Client: The target is a bacterial DUF1330 domain-containing protein: MGAYVIVDIEVHNREKYPEYLAQITPTVYACGGRYWVRGAQAEVVSGQWQPKRLVVMEFPSVEVARHWATCAEYAPIHALRNAYASANMIIVEGSVDFSG

The starting nanobody is: EVQLVESGGGLVQAGGSLRLSCVASGIIISNHEIAWYRQPPGNERDWVATIFGSKLEYADSVKGRFTVSRDNAKNTLYLQMNSLEPEDTATYYCWDMQLNIWGQGTLVTVSS

Backbone model:
């Protein structure tokens, strides 16, 4: 059962943000993750949410996604994101498709 | 394979103009957020401008002098640089945010 990490990011330090991307991207792949949406601008159809830049990643499970997001090894890299951008990050478990 | 290739750099006198090109292959450039950065000699890389969809953003130091445009048929991003000053001397790079891929750069030298 796959899990999704969804991030809404506003970049503040454009000069250093590429450094964060260079460091975080390999960690996603190392955990068996993949990107479905990477920095895309969202079209607001309704509601009050005004997202800036969305990232959607898929991981093999909620447990793997949580490990990636919170483990000590990657914590310094996540701290770079917090220094260079404002982000809201959630983990959502994927649904089962009965037809599949 | 995805590549970004810059061109159009050269030597120009202060007050002059240059147009830089960034040709993309392996992506559809209009679907990506692309930015221009520059690295002055002996200094860190600075952000210059970004295009994503119809949104354009510029660093304060270049507003009113530099313009980004895109030619989707040629899969090419342009940086039109007017009223160049010696402090604009740098290697100019284009950068794809989604893939975190840099071009090799093109050198612009502005002489006084």
């Amino acid at each position: 059962m796959g899990a999704y990490v969804i991030v809404d990011i506003e970049v503040h330090n454009r000069e250093k943000y590429p450094e964060y991307l260079a460091q975080i991207t390999p960690t996603v792949y190392a955990c068996g993750g993949r990107y479905w949406v990477r920095g895309a601008q969202a079209e607001v159809v309704s509601g009050q949410w005004q997202p800036k830049r969305l990232v959607v990643m898929e991981f093999p499970s909620v447990e793997v996604a949580r490990h990636w997001a919170t483990c000590a090894e990657y914590a310094p890299i996540h701290a770079l994101r917090n220094a260079y951008a404002s982000a809201n990050m959630i983990i959502v478990e994927g649904s089962v498709d009965f037809s599949g | 394979e995805v590549q970004l290739v810059e061109s159009g750099g050269g030597l120009v006198q202060a007050g002059g103009s240059l147009r830089l090109s960034c040709v993309a292959s392996g992506i559809i450039i209009s679907n990506h957020e692309i930015a221009w950065y520059r690295q002055p000699p002996g200094n860190e890389r600075d952000w210059v401008a970004t295009i994503f969809g119809s949104k354009l953003e510029y660093a304060d130091s270049v507003k009113g002098r530099f313009t980004v445009s895109r030619d989707n048929a040629k899969n090419t991003l342009y940086l039109q640089m007017n009223s160049l000053e010696p402090e604009d001397t740098a290697t100019y790079y284009c950068w794809d945010m989604q893939l975190n891929i840099w071009g090799q750069g093109t050198l612009v030298t502005v002489s006084s």

Consultant: All structures and binding outcomes here are computer predictions, not measurements.

Client: The first trial puts isoleucine in place of the binder's Thr50, numbering sequentially along each chain. This CDR2 threonine hydrogen-bonds to target Arg14. How does the variant rank against the start?

Consultant: Far below it in predicted binding, so the start remains the running best. No reliable bound arrangement emerges. Trading a hydroxyl for a bulkier hydrocarbon probably suits the charged arginine poorly.

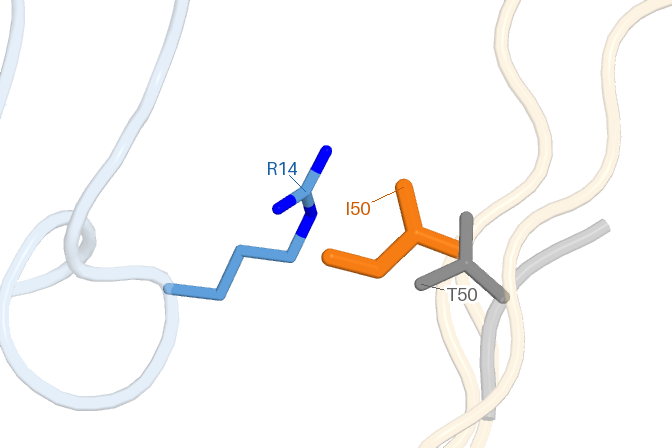
Isoleucine (orange) in place of Thr50 (gray), with target Arg14 in blue. The close-ups each come from a single predicted structure, whose polar contacts are dashed; the description keeps to bonds found in a majority of the models.

Client: Asn100 in CDR3 rests against target Leu21. Does glycine in its place make the association less stable?

Consultant: No, predicted stability is about the same, and the change is not kept. Glycine makes no lasting contact, which suggests the asparagine contributes little.

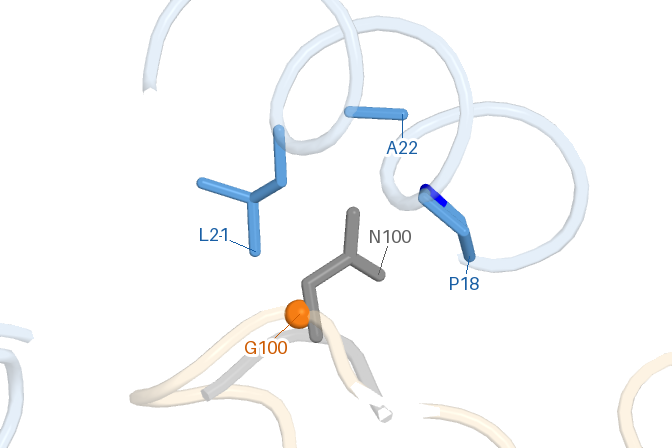
Glycine in place of Asn100, with target Pro18, Leu21 and Ala22.

Client: What does leucine in place of Thr50, the hydrogen-bond partner of target Arg14, do to the interaction?

Consultant: It loosens the modelled interaction, so threonine stays. Leucine lies against Arg14 but cannot hydrogen-bond through its side chain. Like isoleucine, it points to a preference for polarity here.

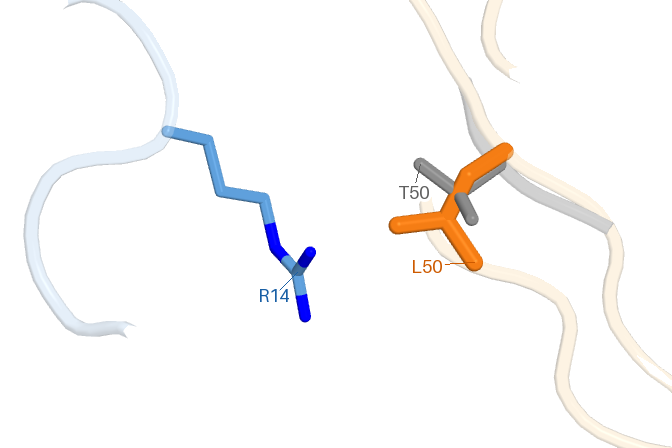
Leucine in place of Thr50, with target Arg14.

Client: Leu99 in CDR3 only grazes target Arg38. Would phenylalanine in its place make the nanobody bind any differently?

Consultant: Yes, more strongly in the prediction, and this becomes the running best. Phenylalanine has no persistent contact with the target, so the contacts don't explain the gain.

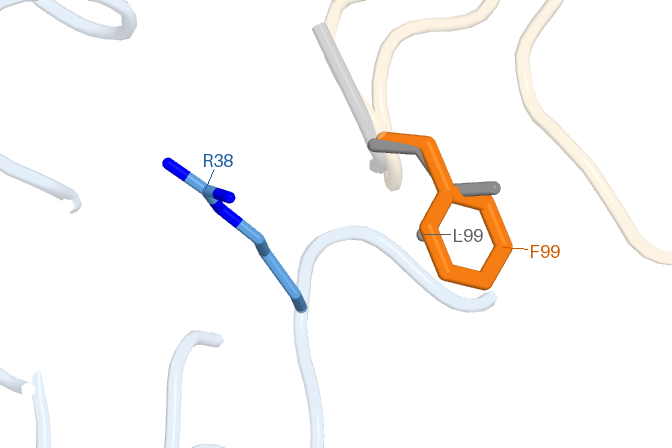
Phenylalanine in place of Leu99, with target Arg38.

Client: Next come leucine in place of Ile34 in CDR1 and tryptophan in place of both Met97 and Asn100 in CDR3. Ile34 has no stable contact, while Met97 touches target Tyr17 and Arg53. Asn100 touches target Leu21 and now hydrogen-bonds to the backbone of target Pro18. Is this a worse binder?

Consultant: No, it is predicted to bind better, and all three changes carry forward. Trp97 lies against target Tyr17, Pro18, Leu21 and Arg53, and Trp100 against target Leu21, Tyr35, Arg38 and Val55. The broad rings plausibly fill out the surface spanning the target's helix and strands, though this trial cannot credit any single change.

Elsewhere, binder Glu44 gains a salt bridge to target Lys16, and binder Phe99 a backbone hydrogen bond to target Arg38. Binder Glu33 and Thr50 lose their bonds to target Arg14, and binder Phe52 leaves target Gly39.

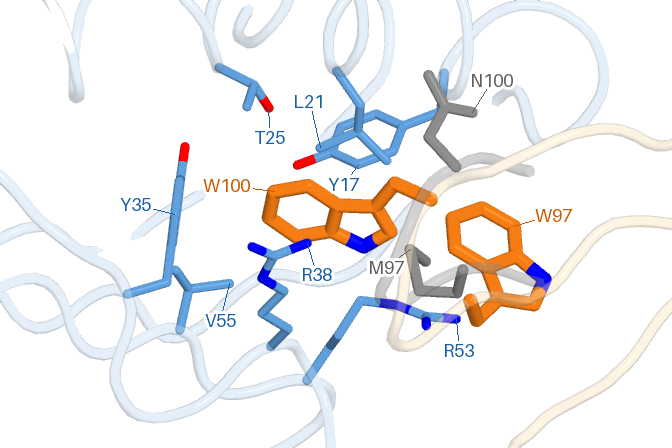
Tryptophan in place of Met97 and Asn100, with target Tyr17, Leu21, Tyr35, Arg38, Arg53 and Val55.

Client: Glu33 in CDR1 forms a salt bridge with target Arg53, Phe52 in CDR2 touches target Gln41, and Gln98 in CDR3 hydrogen-bonds to the backbone of target Gly39. What is the impact of isoleucine in place of both Glu33 and Phe52, plus aspartate in place of Gln98?

Consultant: Predicted binding strength falls sharply, and the set is dropped. There is no trustworthy complex to inspect. Losing the salt bridge and shortening a hydrogen-bonding side chain could both matter, but the effects can't be separated.

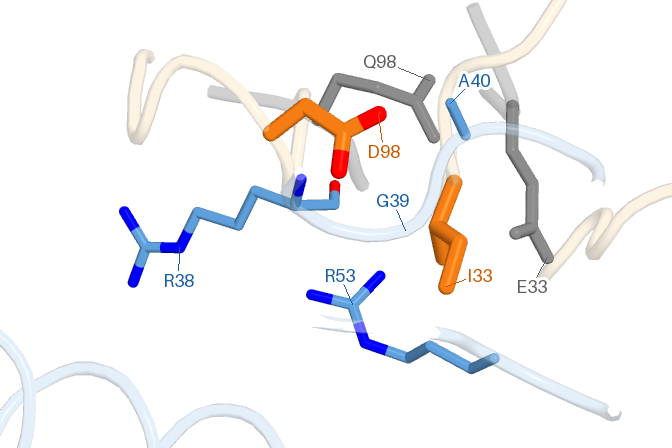
Aspartate in place of Gln98 and isoleucine in place of Glu33, with target Arg38, Gly39, Ala40 and Arg53.

Client: How does arginine in place of Phe52, which leans on target Gln41, rank against the running best?

Consultant: Level with it in the prediction, so phenylalanine stays. Arginine keeps the Gln41 contact while bringing its positive charge near target Arg53. An aromatic ring seems unnecessary here.

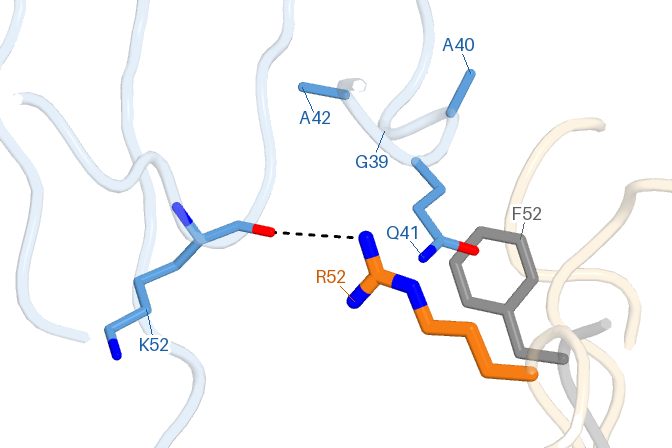
Arginine in place of Phe52, with target Gly39, Ala40, Gln41, Ala42 and Lys52.

Client: Now take proline in place of both Thr50 and Glu57 in CDR2, with alanine in place of Trp100. Thr50 only brushes target Arg14, Glu57 forms a salt bridge with it, and Trp100 covers target Leu21, Tyr35, Arg38 and Val55. Is the association less stable?

Consultant: Yes, it is computed to be much less stable, and nothing is kept. The binder finds no convincing placement. The changes remove a charge and a large ring, and prolines may distort the backbone, so any of them could be responsible.

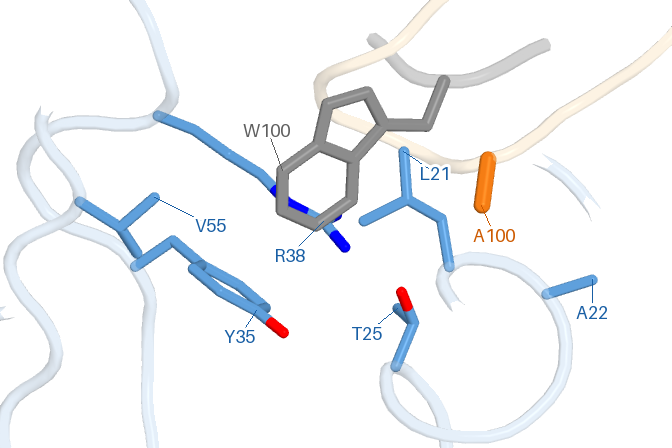
Alanine in place of Trp100, with target Leu21, Tyr35, Arg38 and Val55.

Client: Trp97 sits against target Tyr17, Pro18, Leu21 and Arg53. What does tyrosine in its place do to the interaction?

Consultant: It greatly loosens the predicted interaction, so tryptophan stays. Tyrosine holds on to Arg53 but loses the helix residues. Binder Glu33 regains its salt bridge to target Arg14, and binder Trp100 hydrogen-bonds to the backbone of target Arg38, without making up the loss. The reach of the double ring probably matters more than simply being aromatic.

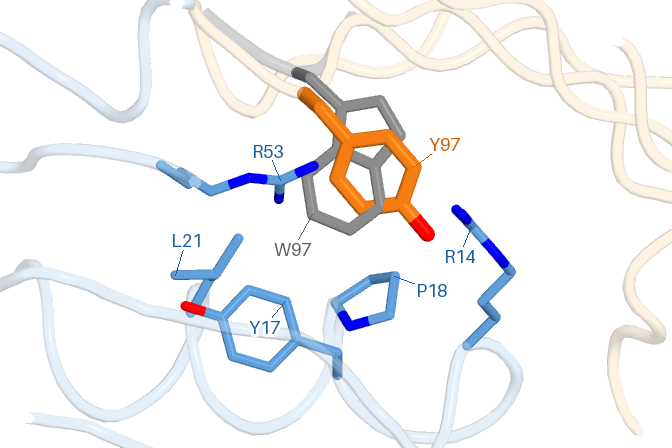
Tyrosine in place of Trp97, with target Arg14, Tyr17, Pro18, Leu21 and Arg53.

Client: Would leucine in place of Glu57, the salt-bridge partner of target Arg14, alter binding?

Consultant: Yes, binding is expected to be weaker, and glutamate is retained. Leucine hardly reaches Arg14. Hydrogen bonds appear from binder Glu33 to target Gln41 and from binder Trp100 to the backbone of target Arg38, but the lost charge pair apparently outweighs them.

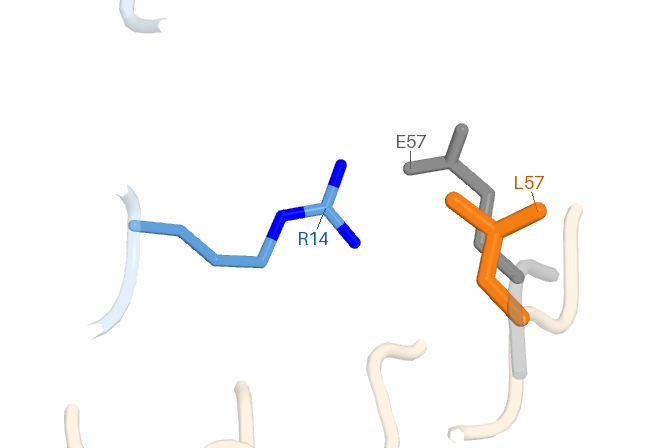
Leucine in place of Glu57, with target Arg14.

Client: Consider asparagine in place of Phe52, glycine in place of Phe99 and glutamine in place of Trp100. Phe52 touches target Gln41, Phe99's backbone bonds to target Arg38, and Trp100 covers the patch around target Tyr35. Does this bind worse?

Consultant: Yes, far worse by prediction, so the running best stands. Asn52 only skims Gln41, and Gly99 loses the backbone bond. Gln100 touches target Leu21 and Arg38 and hydrogen-bonds to target Thr25 and Arg38, but misses target Tyr35 and Val55. Polar bonds may be a poor substitute for that packing, though the other changes could share the blame.

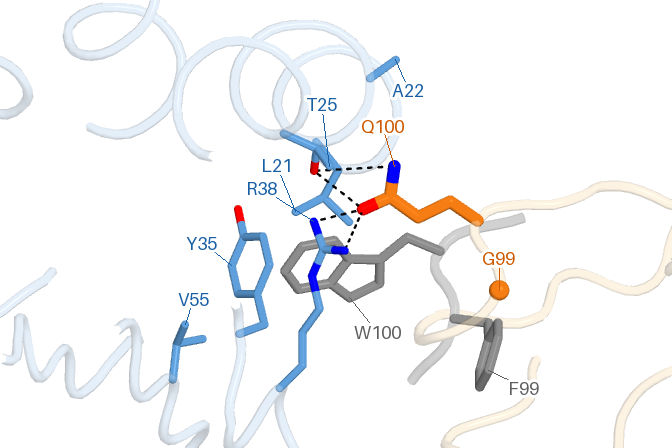
Glutamine in place of Trp100 and glycine in place of Phe99, with target Leu21, Thr25, Tyr35, Arg38 and Val55.

Client: With Thr50 just brushing target Arg14, how does aspartate in its place affect binding strength?

Consultant: Computed strength is essentially unaffected, and threonine stays. Aspartate does form a salt bridge with Arg14. Perhaps that adds little because binder Glu57 already pairs with this arginine, or because taking a charge out of water has its own cost.

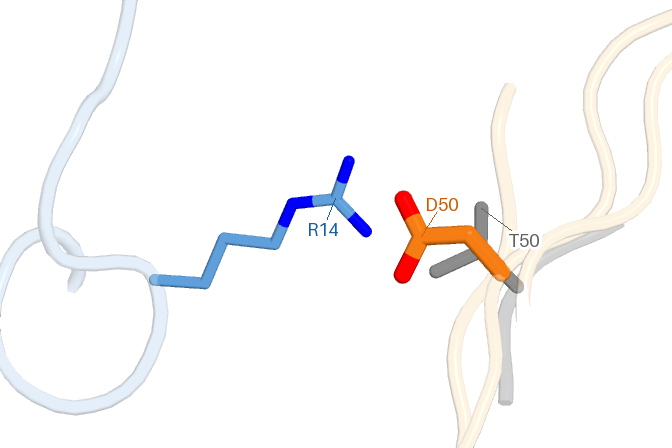
Aspartate in place of Thr50, with target Arg14.

Client: Phe99 hydrogen-bonds through its backbone to target Arg38. Where does leucine in its place, restoring the starting residue, rank?

Consultant: Above the running best in predicted binding, so it takes over. The backbone bond persists, and the contacts offer no explanation. Phenylalanine is favored before the neighboring tryptophans arrive and leucine afterward, so the preference seems to depend on context. An early gain is worth retesting once its surroundings change.

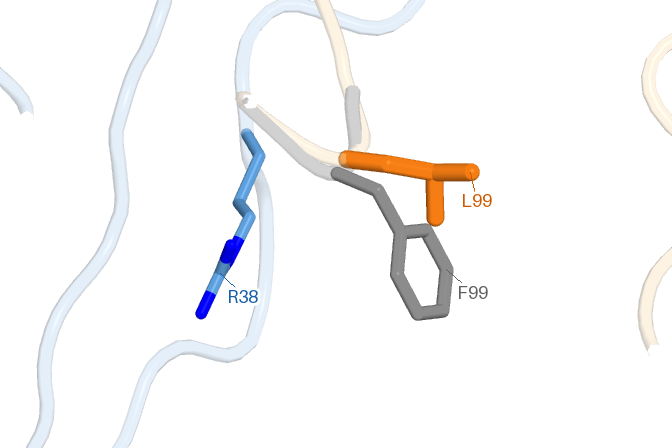
Leucine in place of Phe99, with target Arg38.

Client: Does lysine in place of Leu99, whose backbone bonds to target Arg38, destabilize the association?

Consultant: Yes, the modelled association is less stable, and leucine remains. The backbone bond survives, but binder Gln98 loses its contact with target Ala40. A positive charge may be unwelcome near Arg38.

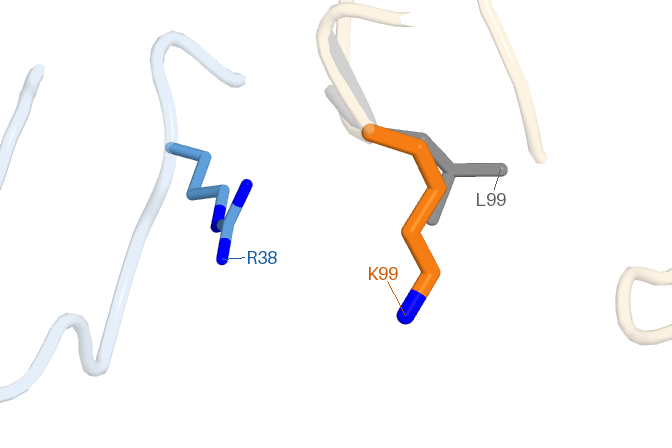
Lysine in place of Leu99, with target Arg38.

Client: What happens to the interaction with methionine in place of Phe52, which rests on target Gln41?

Consultant: Nothing notable; the predicted interaction holds, and the running best is unchanged. Methionine touches Gln41 too, as arginine does, suggesting that various long side chains can supply this contact.

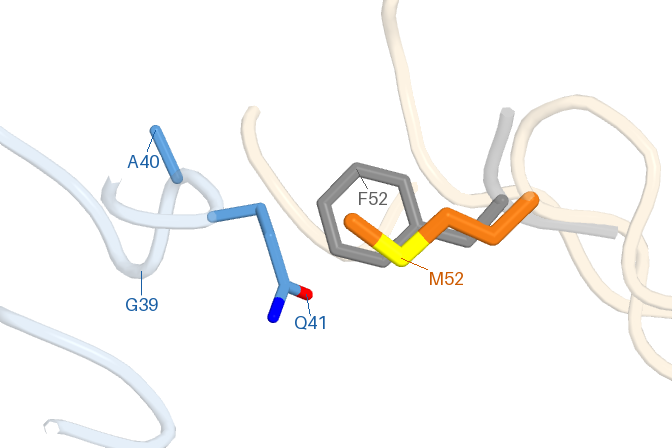
Methionine in place of Phe52, with target Gly39, Ala40 and Gln41.

Client: Trp100 spans target Leu21, Tyr35, Arg38 and Val55. Would the nanobody bind differently with leucine in its place?

Consultant: Yes, much more weakly in the prediction, so tryptophan is kept. Leucine reaches Leu21 and Arg38 but not Tyr35 or Val55, and binder Leu99 loses its backbone bond. This isolated change suggests that a hydrophobic side chain must also be large enough to span the patch.

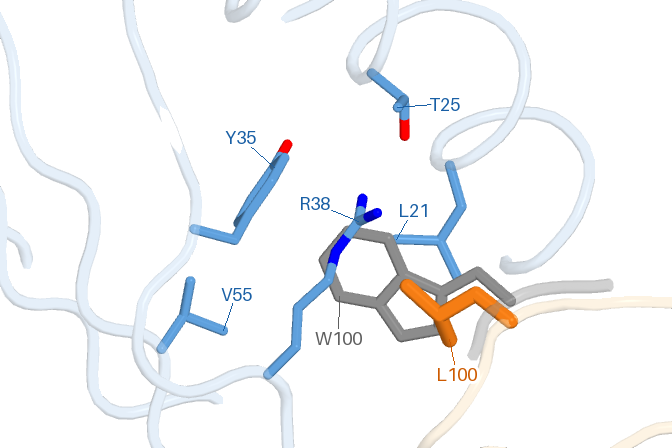
Leucine in place of Trp100, with target Leu21, Tyr35, Arg38 and Val55.

Client: What is the impact of tyrosine in place of Phe52, glycine in place of Glu57 and leucine in place of Trp100? The old residues meet target Gln41, Arg14 and the patch around Tyr35, respectively.

Consultant: Predicted binding strength drops steeply, and none of these is adopted. No dependable complex emerges. Leucine at 100 is already very costly alone, and removing the Glu57 salt bridge probably adds to that. Tyrosine's own effect is unknown.

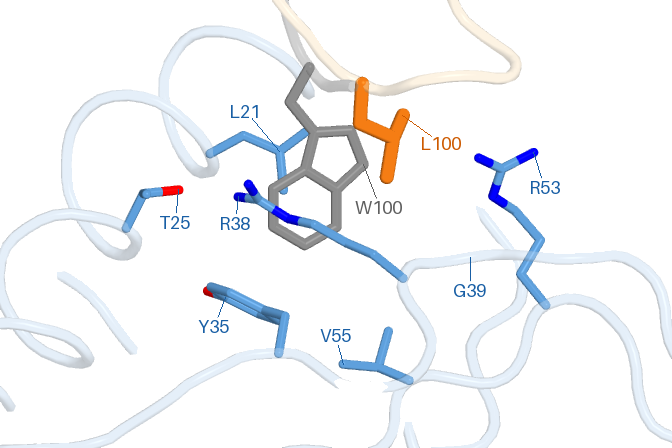
Leucine in place of Trp100, with target Leu21, Tyr35, Arg38, Arg53 and Val55.

Client: Which design is best overall?

Consultant: The one with leucine in place of Ile34 and tryptophan in place of Met97 and Asn100, with Leu99 restored: EVQLVESGGGLVQAGGSLRLSCVASGIIISNHELAWYRQPPGNERDWVATIFGSKLEYADSVKGRFTVSRDNAKNTLYLQMNSLEPEDTATYYCWDWQLWIWGQGTLVTVSS

It is predicted to bind far better than the start, and its interface is modelled with confidence.

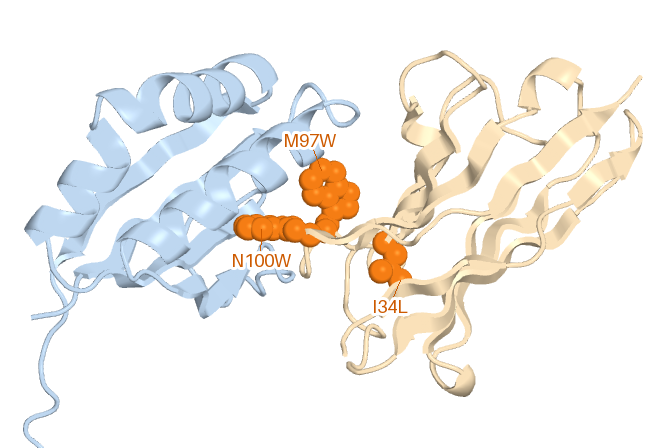
The whole final complex, with the target pale blue, the binder pale orange and side chains that differ from the start as orange spheres.

Client: What does this target want from a binder?

Consultant: The predictions favor large aromatic side chains in CDR3, with Trp97 against target Tyr17, Pro18, Leu21 and Arg53, and Trp100 reaching target Tyr35 and Val55. They also favor an acid at binder position 57 for target Arg14, and a small polar residue at 50.

In the modelled complex, binder Glu33 and Glu44 pair with target Arg53 and Lys16, and binder Gln98 bonds to target Gly39. Binder Tyr37 and Trp47 meet target Arg14, while binder Trp95 and Trp102 meet target Pro18. None of these binder positions is tested alone, nor is Leu34. Position 52 tolerates methionine or arginine, and 99 does best with leucine once both tryptophans are present.

The predictions argue against smaller side chains at 97 or 100, bulky hydrocarbons at 50, losing the charge at 57, and lysine at 99. They reward broad packing, whereas an extra hydrogen bond or salt bridge does not by itself promise a gain.